Minibinder design against a Clostridiales histidine kinase/HSP90-like ATPase domain

A binder at this site had to cover greasy side chains while also accommodating acidic ones. The surface was mostly helical, with isoleucine, valine, alanine and leucine alongside aspartates, glutamates and threonines, and with loops adding a histidine and a proline. Burying the nonpolar groups can favor binding, but covering a carboxylate without giving it a partner costs hydration and returns little. The target was a histidine kinase/HSP90-like ATPase domain-containing protein from a Clostridiales bacterium, and the sequence used may be just one domain of it.

Target sequence: MLNQPAEISLKVPAEREYALVIRTALGGVSVLKNLDVDAMDDLRTAADEAFDCLMHQSRKARTVEMQVYDSATHLTVVFQADLDPDAAQDCPDITEISRAVLETLVAQADLSLCSCGCVSKITLTLPKAVAQLA

Starting minibinder, 72 residues: SREEEIKREMIRILETSKTAEERDRRLKELVKEKGVTKEDLVKIVVGVILPLRPTITYEFKVSLMIAVDSVN

Folding the sequences together gives this model.
Amino acid sequence: MLNQPAEISLKVPAEREYALVIRTALGGVSVLKNLDVDAMDDLRTAADEAFDCLMHQSRKARTVEMQVYDSATHLTVVFQADLDPDAAQDCPDITEISRAVLETLVAQADLSLCSCGCVSKITLTLPKAVAQLA
Amino acid sequence: SREEEIKREMIRILETSKTAEERDRRLKELVKEKGVTKEDLVKIVVGVILPLRPTITYEFKVSLMIAVDSVN
Repeated sequence: MLNQPAEISLKVPAEREYALVIRTALGGVSVLKNLDVDAMDDLRTAADEAFDCLMHQSRKARTVEMQVYDSATHLTVVFQADLDPDAAQDCPDITEISRAVLETLVAQADLSLCSCGCVSKITLTLPKAVAQLA
Repeated sequence: SREEEIKREMIRILETSKTAEERDRRLKELVKEKGVTKEDLVKIVVGVILPLRPTITYEFKVSLMIAVDSVN
């Protein structure tokens, strides 16, 4: 995947209340990376959608880990779910809605499947100030 | 505008429906009445999700998806 260690790594229980912790952390990251207010809001909304998507797979997630990668050209935020292969749940699949929402909010959204067929990782990519420097 | 009216009606449905069954029925009627297409869905979902994101639920997204699919 990425060839560098994450700049920030945060793991939370896969429970709705912890979306606030993710949003707050991304607020801080957005300031440190000089994202404008609209990009900051879009990223936090995308994080909510990603978190929600990972929690509603056919296998129950125990935790979600967020990792932030900062490169010369991109800010990358990765959400990785720890899915319990033995804890099935009855969740209608809304992955295509989630993909469409995410693709509206960020430049690129990649949804990765585990061997079990669930979405276990969501990678959000935002371009950095390369265009602004030009 | 049509998009703003649809968003306003979706918010009203969320706020005033007493049961998930009532909410789902009202969403389906709205989608049918306004002719919401799959392409419209993304624009409208983003508009509703952004102002309501702390309260919007997985169950609501499922209901909306089903409503749009049933019309199209």

All structures and binding effects described here came from computation, not from experiment. A script chose the edits, and each variant was compared with the template, meaning the best design up to that point. Edits always refer to binder residues.

The starting design met the target mainly through its third and fourth helices. On helix 3, binder V42, V46 and L50 lay against target A100, T104 and T45, respectively. On helix 4, binder Y58, V62 and M65 covered the target's H56 and parts of the stretch from C91 to I97, while binder K61 formed salt bridges with target E49 and D52. In the connecting loop, the backbone of binder P54 hydrogen-bonded to target R16, and binder R53 sat near the like charge of target R23.

M65E, in helix 4, was predicted to be harmful. The methionine had rested against target I94 and I97, and with glutamate the binder could not be placed on the target with confidence. A flexible nonpolar chain suits a pair of isoleucines, whereas a carboxylate there would probably lose water without finding a partner. The starting design remained the template.

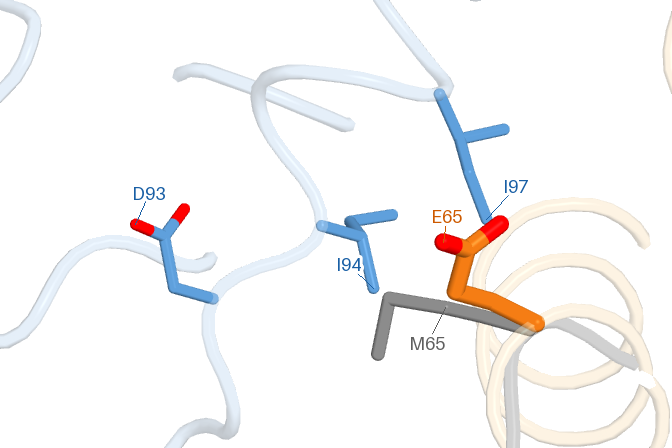
M65E laid onto the earlier design's pose near target D93, I94 and I97, with the old side chain in gray, the new one in orange and target residues in blue. The close-ups each come from a single predicted structure, whose polar contacts are dashed; the text follows the consensus of the predictions, so the two can differ.

Y58I, also in helix 4, was expected to hurt and was not kept. The tyrosine had touched target H56, C91, P92 and I94 and made a hydrogen bond to the backbone of P92. The isoleucine variant yielded no reliable binding geometry. Isoleucine has neither a flat ring nor a polar group, and either loss could have mattered in this partly polar corner.

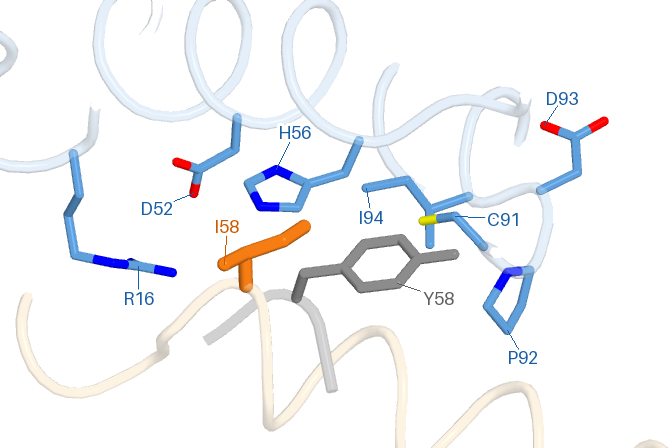
Y58I with its target surroundings, including D52, H56, P92 and I94.

L50F, in helix 3, was predicted to be harmless, though it brought no gain. Leucine had leaned on target T45, and phenylalanine only grazed T45 and D42. The larger ring apparently found room but no surface to settle against, and the template kept its leucine.

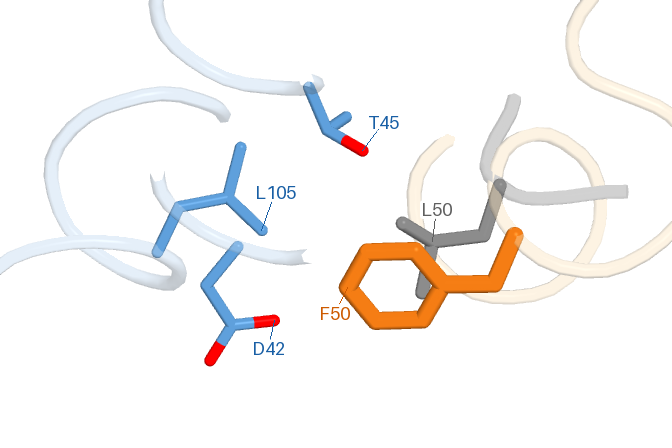
L50F shown with target D42, T45 and L105.

With V62I, in helix 4, the modelled interface deteriorated. Valine had sat against target P92, and the slightly longer isoleucine left the position of the binder uncertain. One possible reading is that a short side chain let the helix lie close to the target loop, although no dependable structure was available to show a clash. Valine stayed.

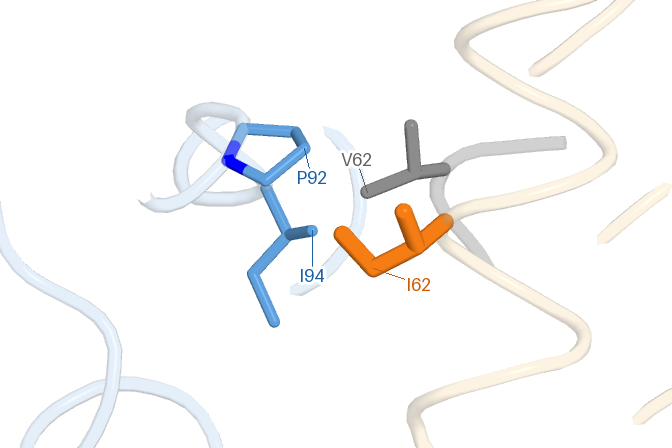
V62I beside target P92 and I94.

Y58H was expected to help greatly. Histidine kept the tyrosine's contacts with target H56 and I94, gave up those with C91 and P92, and formed a hydrogen bond to target D52. Helix 3 also sat differently: binder V45 gained contact with target I97, and binder V46 took over target A100 from binder V42. A compact ring able to donate a hydrogen bond to an aspartate plausibly suited the site better than either tyrosine or isoleucine, and the new packing along helix 3 may have contributed. This variant became the template.

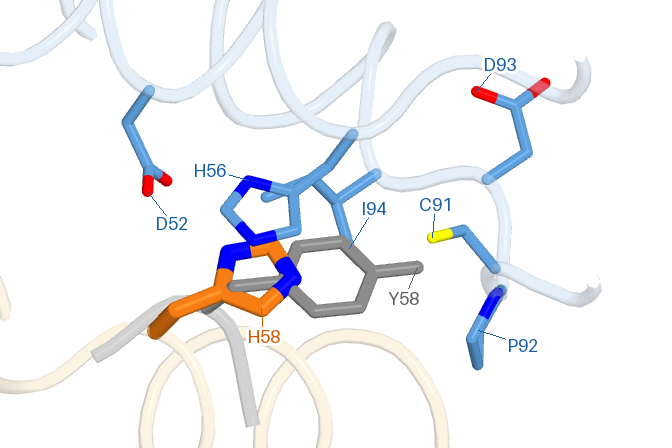
Y58H among target residues including D52, H56, P92 and I94.

R12E, in helix 1, was predicted to be very harmful. The arginine had no persistent contact with the target, yet the glutamate variant had no trustworthy bound arrangement. Reversing a charge can affect a helix or the long-range attraction to an acidic surface, but the contacts offered no explanation for this result. The edit was dropped.

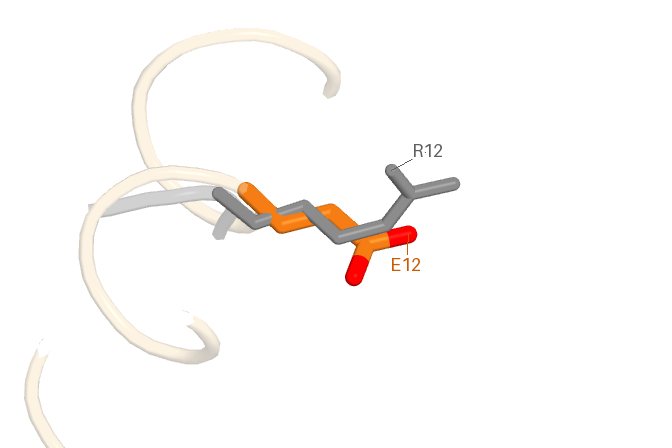
R12E laid onto the earlier design's pose, with no target residue near enough to be drawn.

The modelled interface improved with P51A, in helix 3. Neither proline nor alanine touched the target consistently, so direct contacts did not account for the gain. Proline lacks the backbone NH used in helical hydrogen bonding, and alanine may have let this end of the helix present neighboring binder L50 more favorably. The edit was carried forward, giving a template with Y58H and P51A.

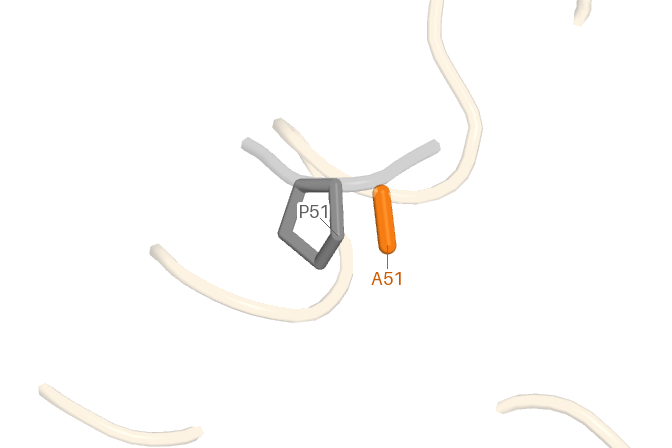
P51A, with no target residue close enough to appear.

V46W, in the middle of helix 3, was expected to hurt badly. In the template, the valine nestled against target A100, V101 and T104. With tryptophan, no convincing complex emerged. An indole ring probably could not fit where a small side chain had let the binder and target helices approach closely, and the edit was set aside.

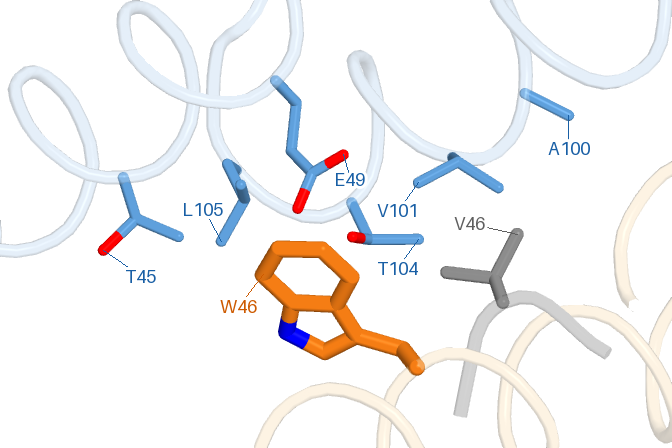
V46W with nearby target residues, including A100, V101, T104 and L105.

V62K was predicted to be harmful and was not adopted. Lysine still touched target P92, as valine had, but gained no salt bridge, so the contacts alone said little about the loss. Together with V62I, the result suggested that this position preferred a short side chain, since both longer replacements fared worse whether charged or not.

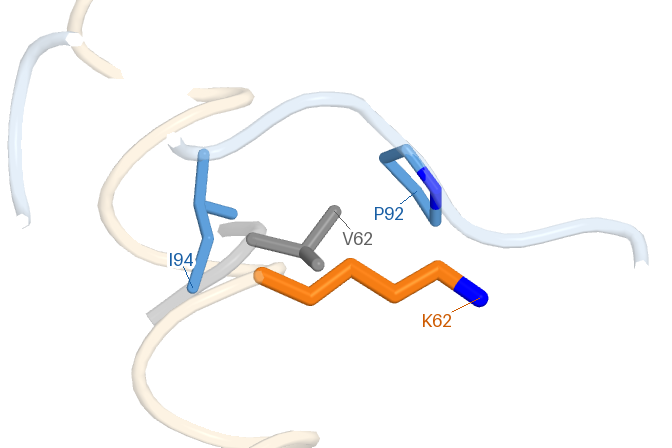
V62K next to target P92 and I94.

The modelled interface deteriorated sharply with V46I. Isoleucine retained the valine's contacts with target A100 and V101 but lost T104, and binder V45 came away from target I97. A single added methylene may have been enough to lever helix 3 off its seat. That reading also fit V46W, and it pointed to a tight size limit at position 46. The template was unchanged.

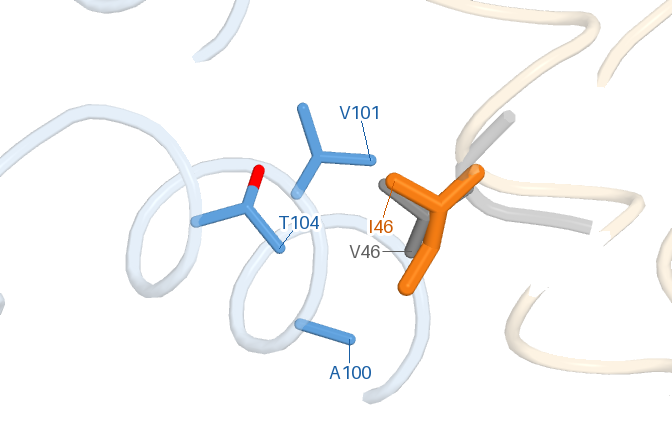
V46I against target A100, V101 and T104.

L50Q was predicted to be strongly harmful. By this stage the template's leucine lay against target L105, rather than T45 as at the start. Glutamine exchanged that contact for a hydrogen bond to target T104. An amide can make similar bonds to water in the unbound state, so the new bond probably did not repay the loss of leucine-to-leucine packing. Leucine was retained.

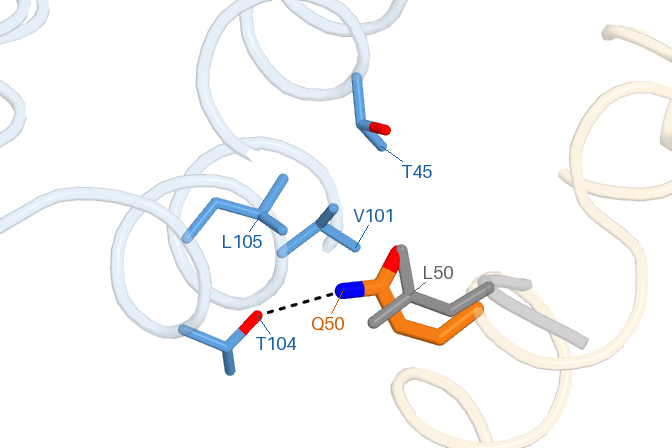
L50Q shown with target T45, V101, T104 and L105.

V45F, in helix 3, was expected to hurt considerably. Both valine and phenylalanine touched target I97, so the loss did not show up as a missing contact. The ring reached no additional partner, and its bulk may have disturbed the fit between the helices or the binder's own packing. The variant was discarded.

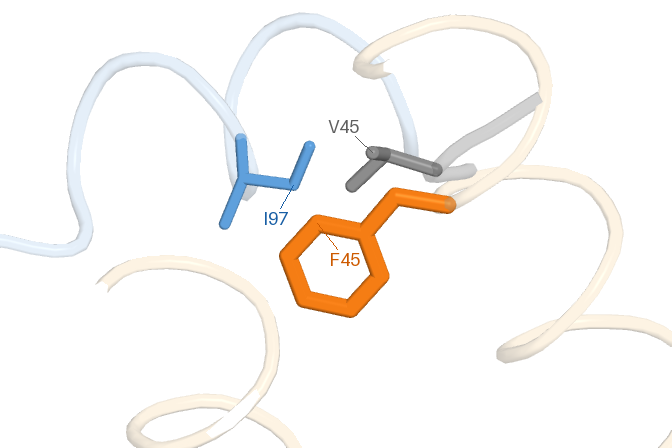
V45F beside target I97.

I49V, a turn further along helix 3, left the modelled interface about as good as before. Valine preserved the isoleucine's contact with target V101, which suggested that the extra methylene contributed little and that either branched nonpolar residue could serve. With no gain, the template kept I49.

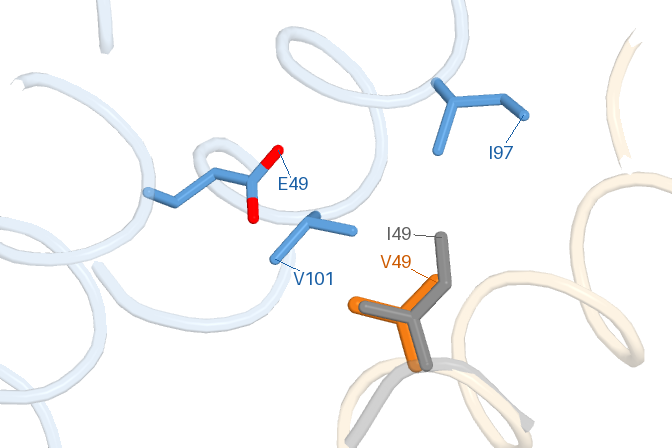
I49V with target E49, I97 and V101.

L50N was predicted to be harmful. Like glutamine, asparagine hydrogen-bonded to target T104 and gave up the leucine's contact with target L105. This time binder R53 also gained a salt bridge with target E49, which may have been why the penalty was smaller than for L50Q. Both amides had fared worse than leucine, while phenylalanine had been tolerated in the starting design, so nonpolar character seemed to be what position 50 needed. The edit was not kept.

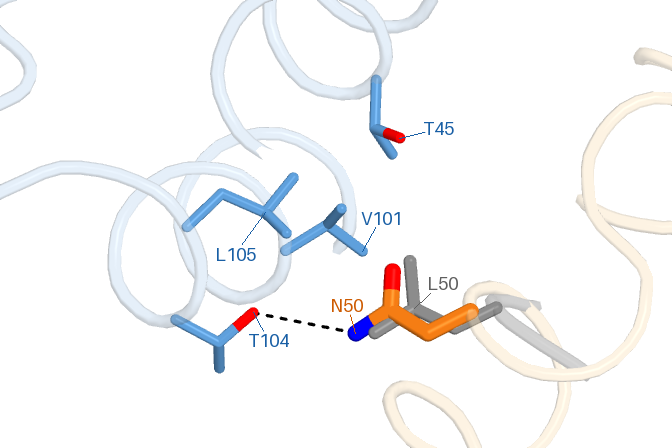
L50N near target T45, V101, T104 and L105.

K38R, at the beginning of helix 3, was expected to help. The lysine had made no lasting contact with the target, whereas arginine formed a salt bridge with target E96. Since the charge was unchanged, the benefit probably came from the longer reach and broader hydrogen-bonding group of arginine. Binder D69 also came close to E96, a potentially repulsive pairing that did not cancel the predicted gain. K38R joined Y58H and P51A in the template.

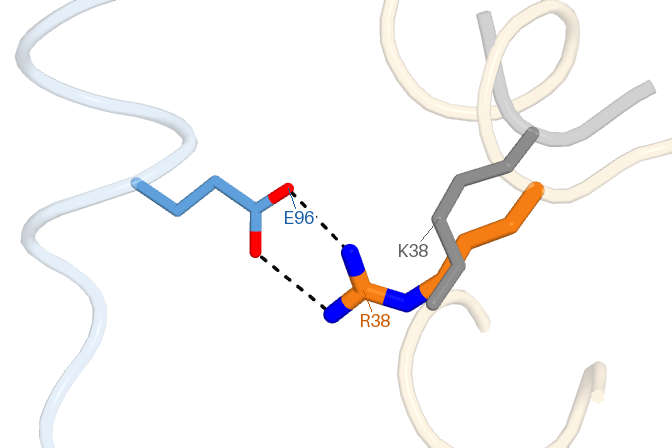
K38R with target E96.

R12E, made again on this newer template, was predicted to be harmless, with no real change either way. Neither arginine nor glutamate engaged the target steadily. The earlier large penalty therefore did not reflect a general need for arginine here. The intervening P51A and K38R edits may have made the complex more tolerant, or the earlier prediction may have been unstable, and the contacts could not distinguish these possibilities. R12 stayed.

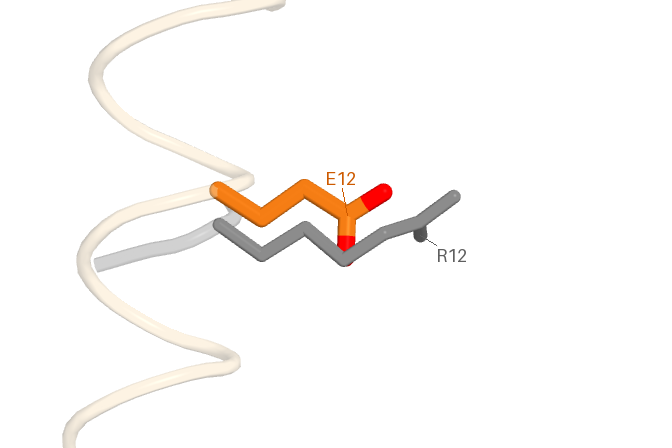
R12E, with no target residue within drawing range.

A20P, in helix 2, was expected neither to help nor to hurt. The position had no regular contact with the target before or after the edit. It lay at about the start of its helix, where proline is usually accommodated more easily than further in, which may explain the tolerance. The edit was not carried forward.

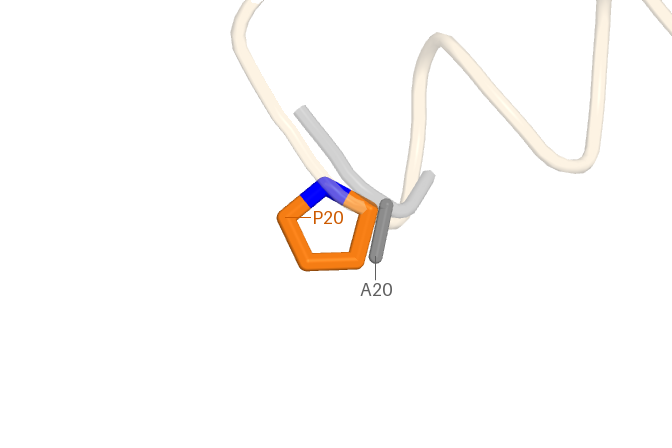
A20P, with no target residue near enough to be shown.

With E3M, in helix 1, the modelled interface was essentially unchanged. Neither the glutamate nor the methionine held any contact with the target, so exchanging a charge for a nonpolar group near the binder's N-terminus presumably had little to act on. The template stayed as it was.

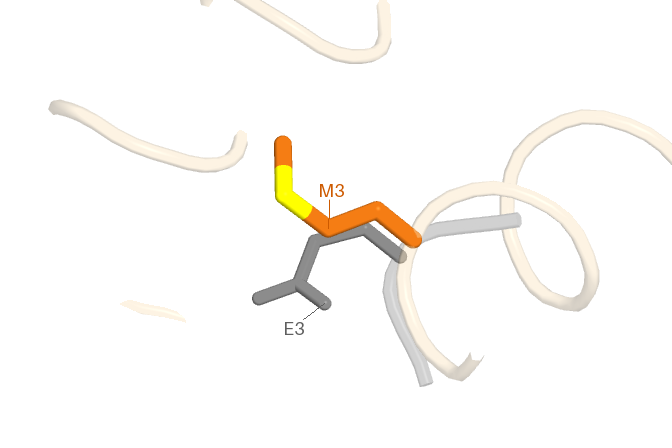
E3M, with no target residue close enough to be drawn.

The best design overall carried K38R, P51A and Y58H. It was predicted to be far better than the starting design, and its interface was modelled with confidence.

Final sequence: SREEEIKREMIRILETSKTAEERDRRLKELVKEKGVTREDLVKIVVGVILALRPTITHEFKVSLMIAVDSVN

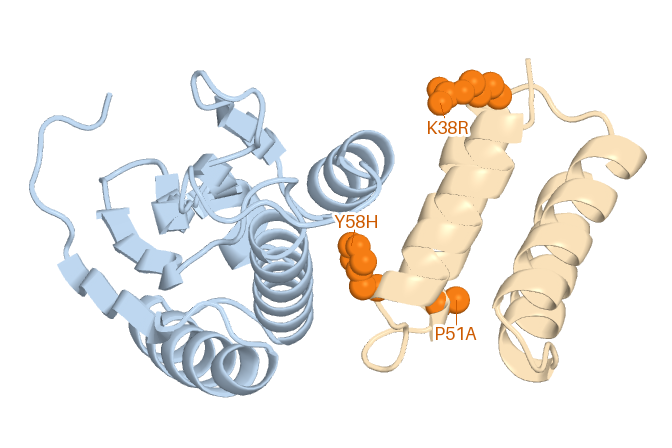
The whole final complex, with the target in pale blue, the binder in pale orange and the side chains that differ from the start as orange spheres.

Taken together, the predictions favored a closely fitted nonpolar face on helix 3, with binder V45 on target I97, V46 on A100, V101 and T104, I49 on V101, and L50 on L105. Valine was preferred over the larger residues tried at positions 45 and 46, either isoleucine or valine served at 49, and position 50 did best with a nonpolar side chain. Just beyond that face, alanine was favored over proline at 51. On helix 4, the predictions favored valine at 62 against target P92 and methionine over glutamate at 65, against target I94, E96 and I97.

Around that packing, the predictions favored partners for the target's acids: a histidine at binder position 58, hydrogen-bonded to target D52 and H56, and an arginine at 38, paired with target E96. Binder K61 bridged target E49 and D52, and binder R53 hydrogen-bonded to target T45, but neither was edited, nor was binder D69 beside target E96, so their importance remained untested. The changes to avoid, according to the predictions, were added length or bulk at 45, 46 and 62, isoleucine at 58, a carboxylate at 65, and trading the nonpolar contact at 50 for a hydrogen bond.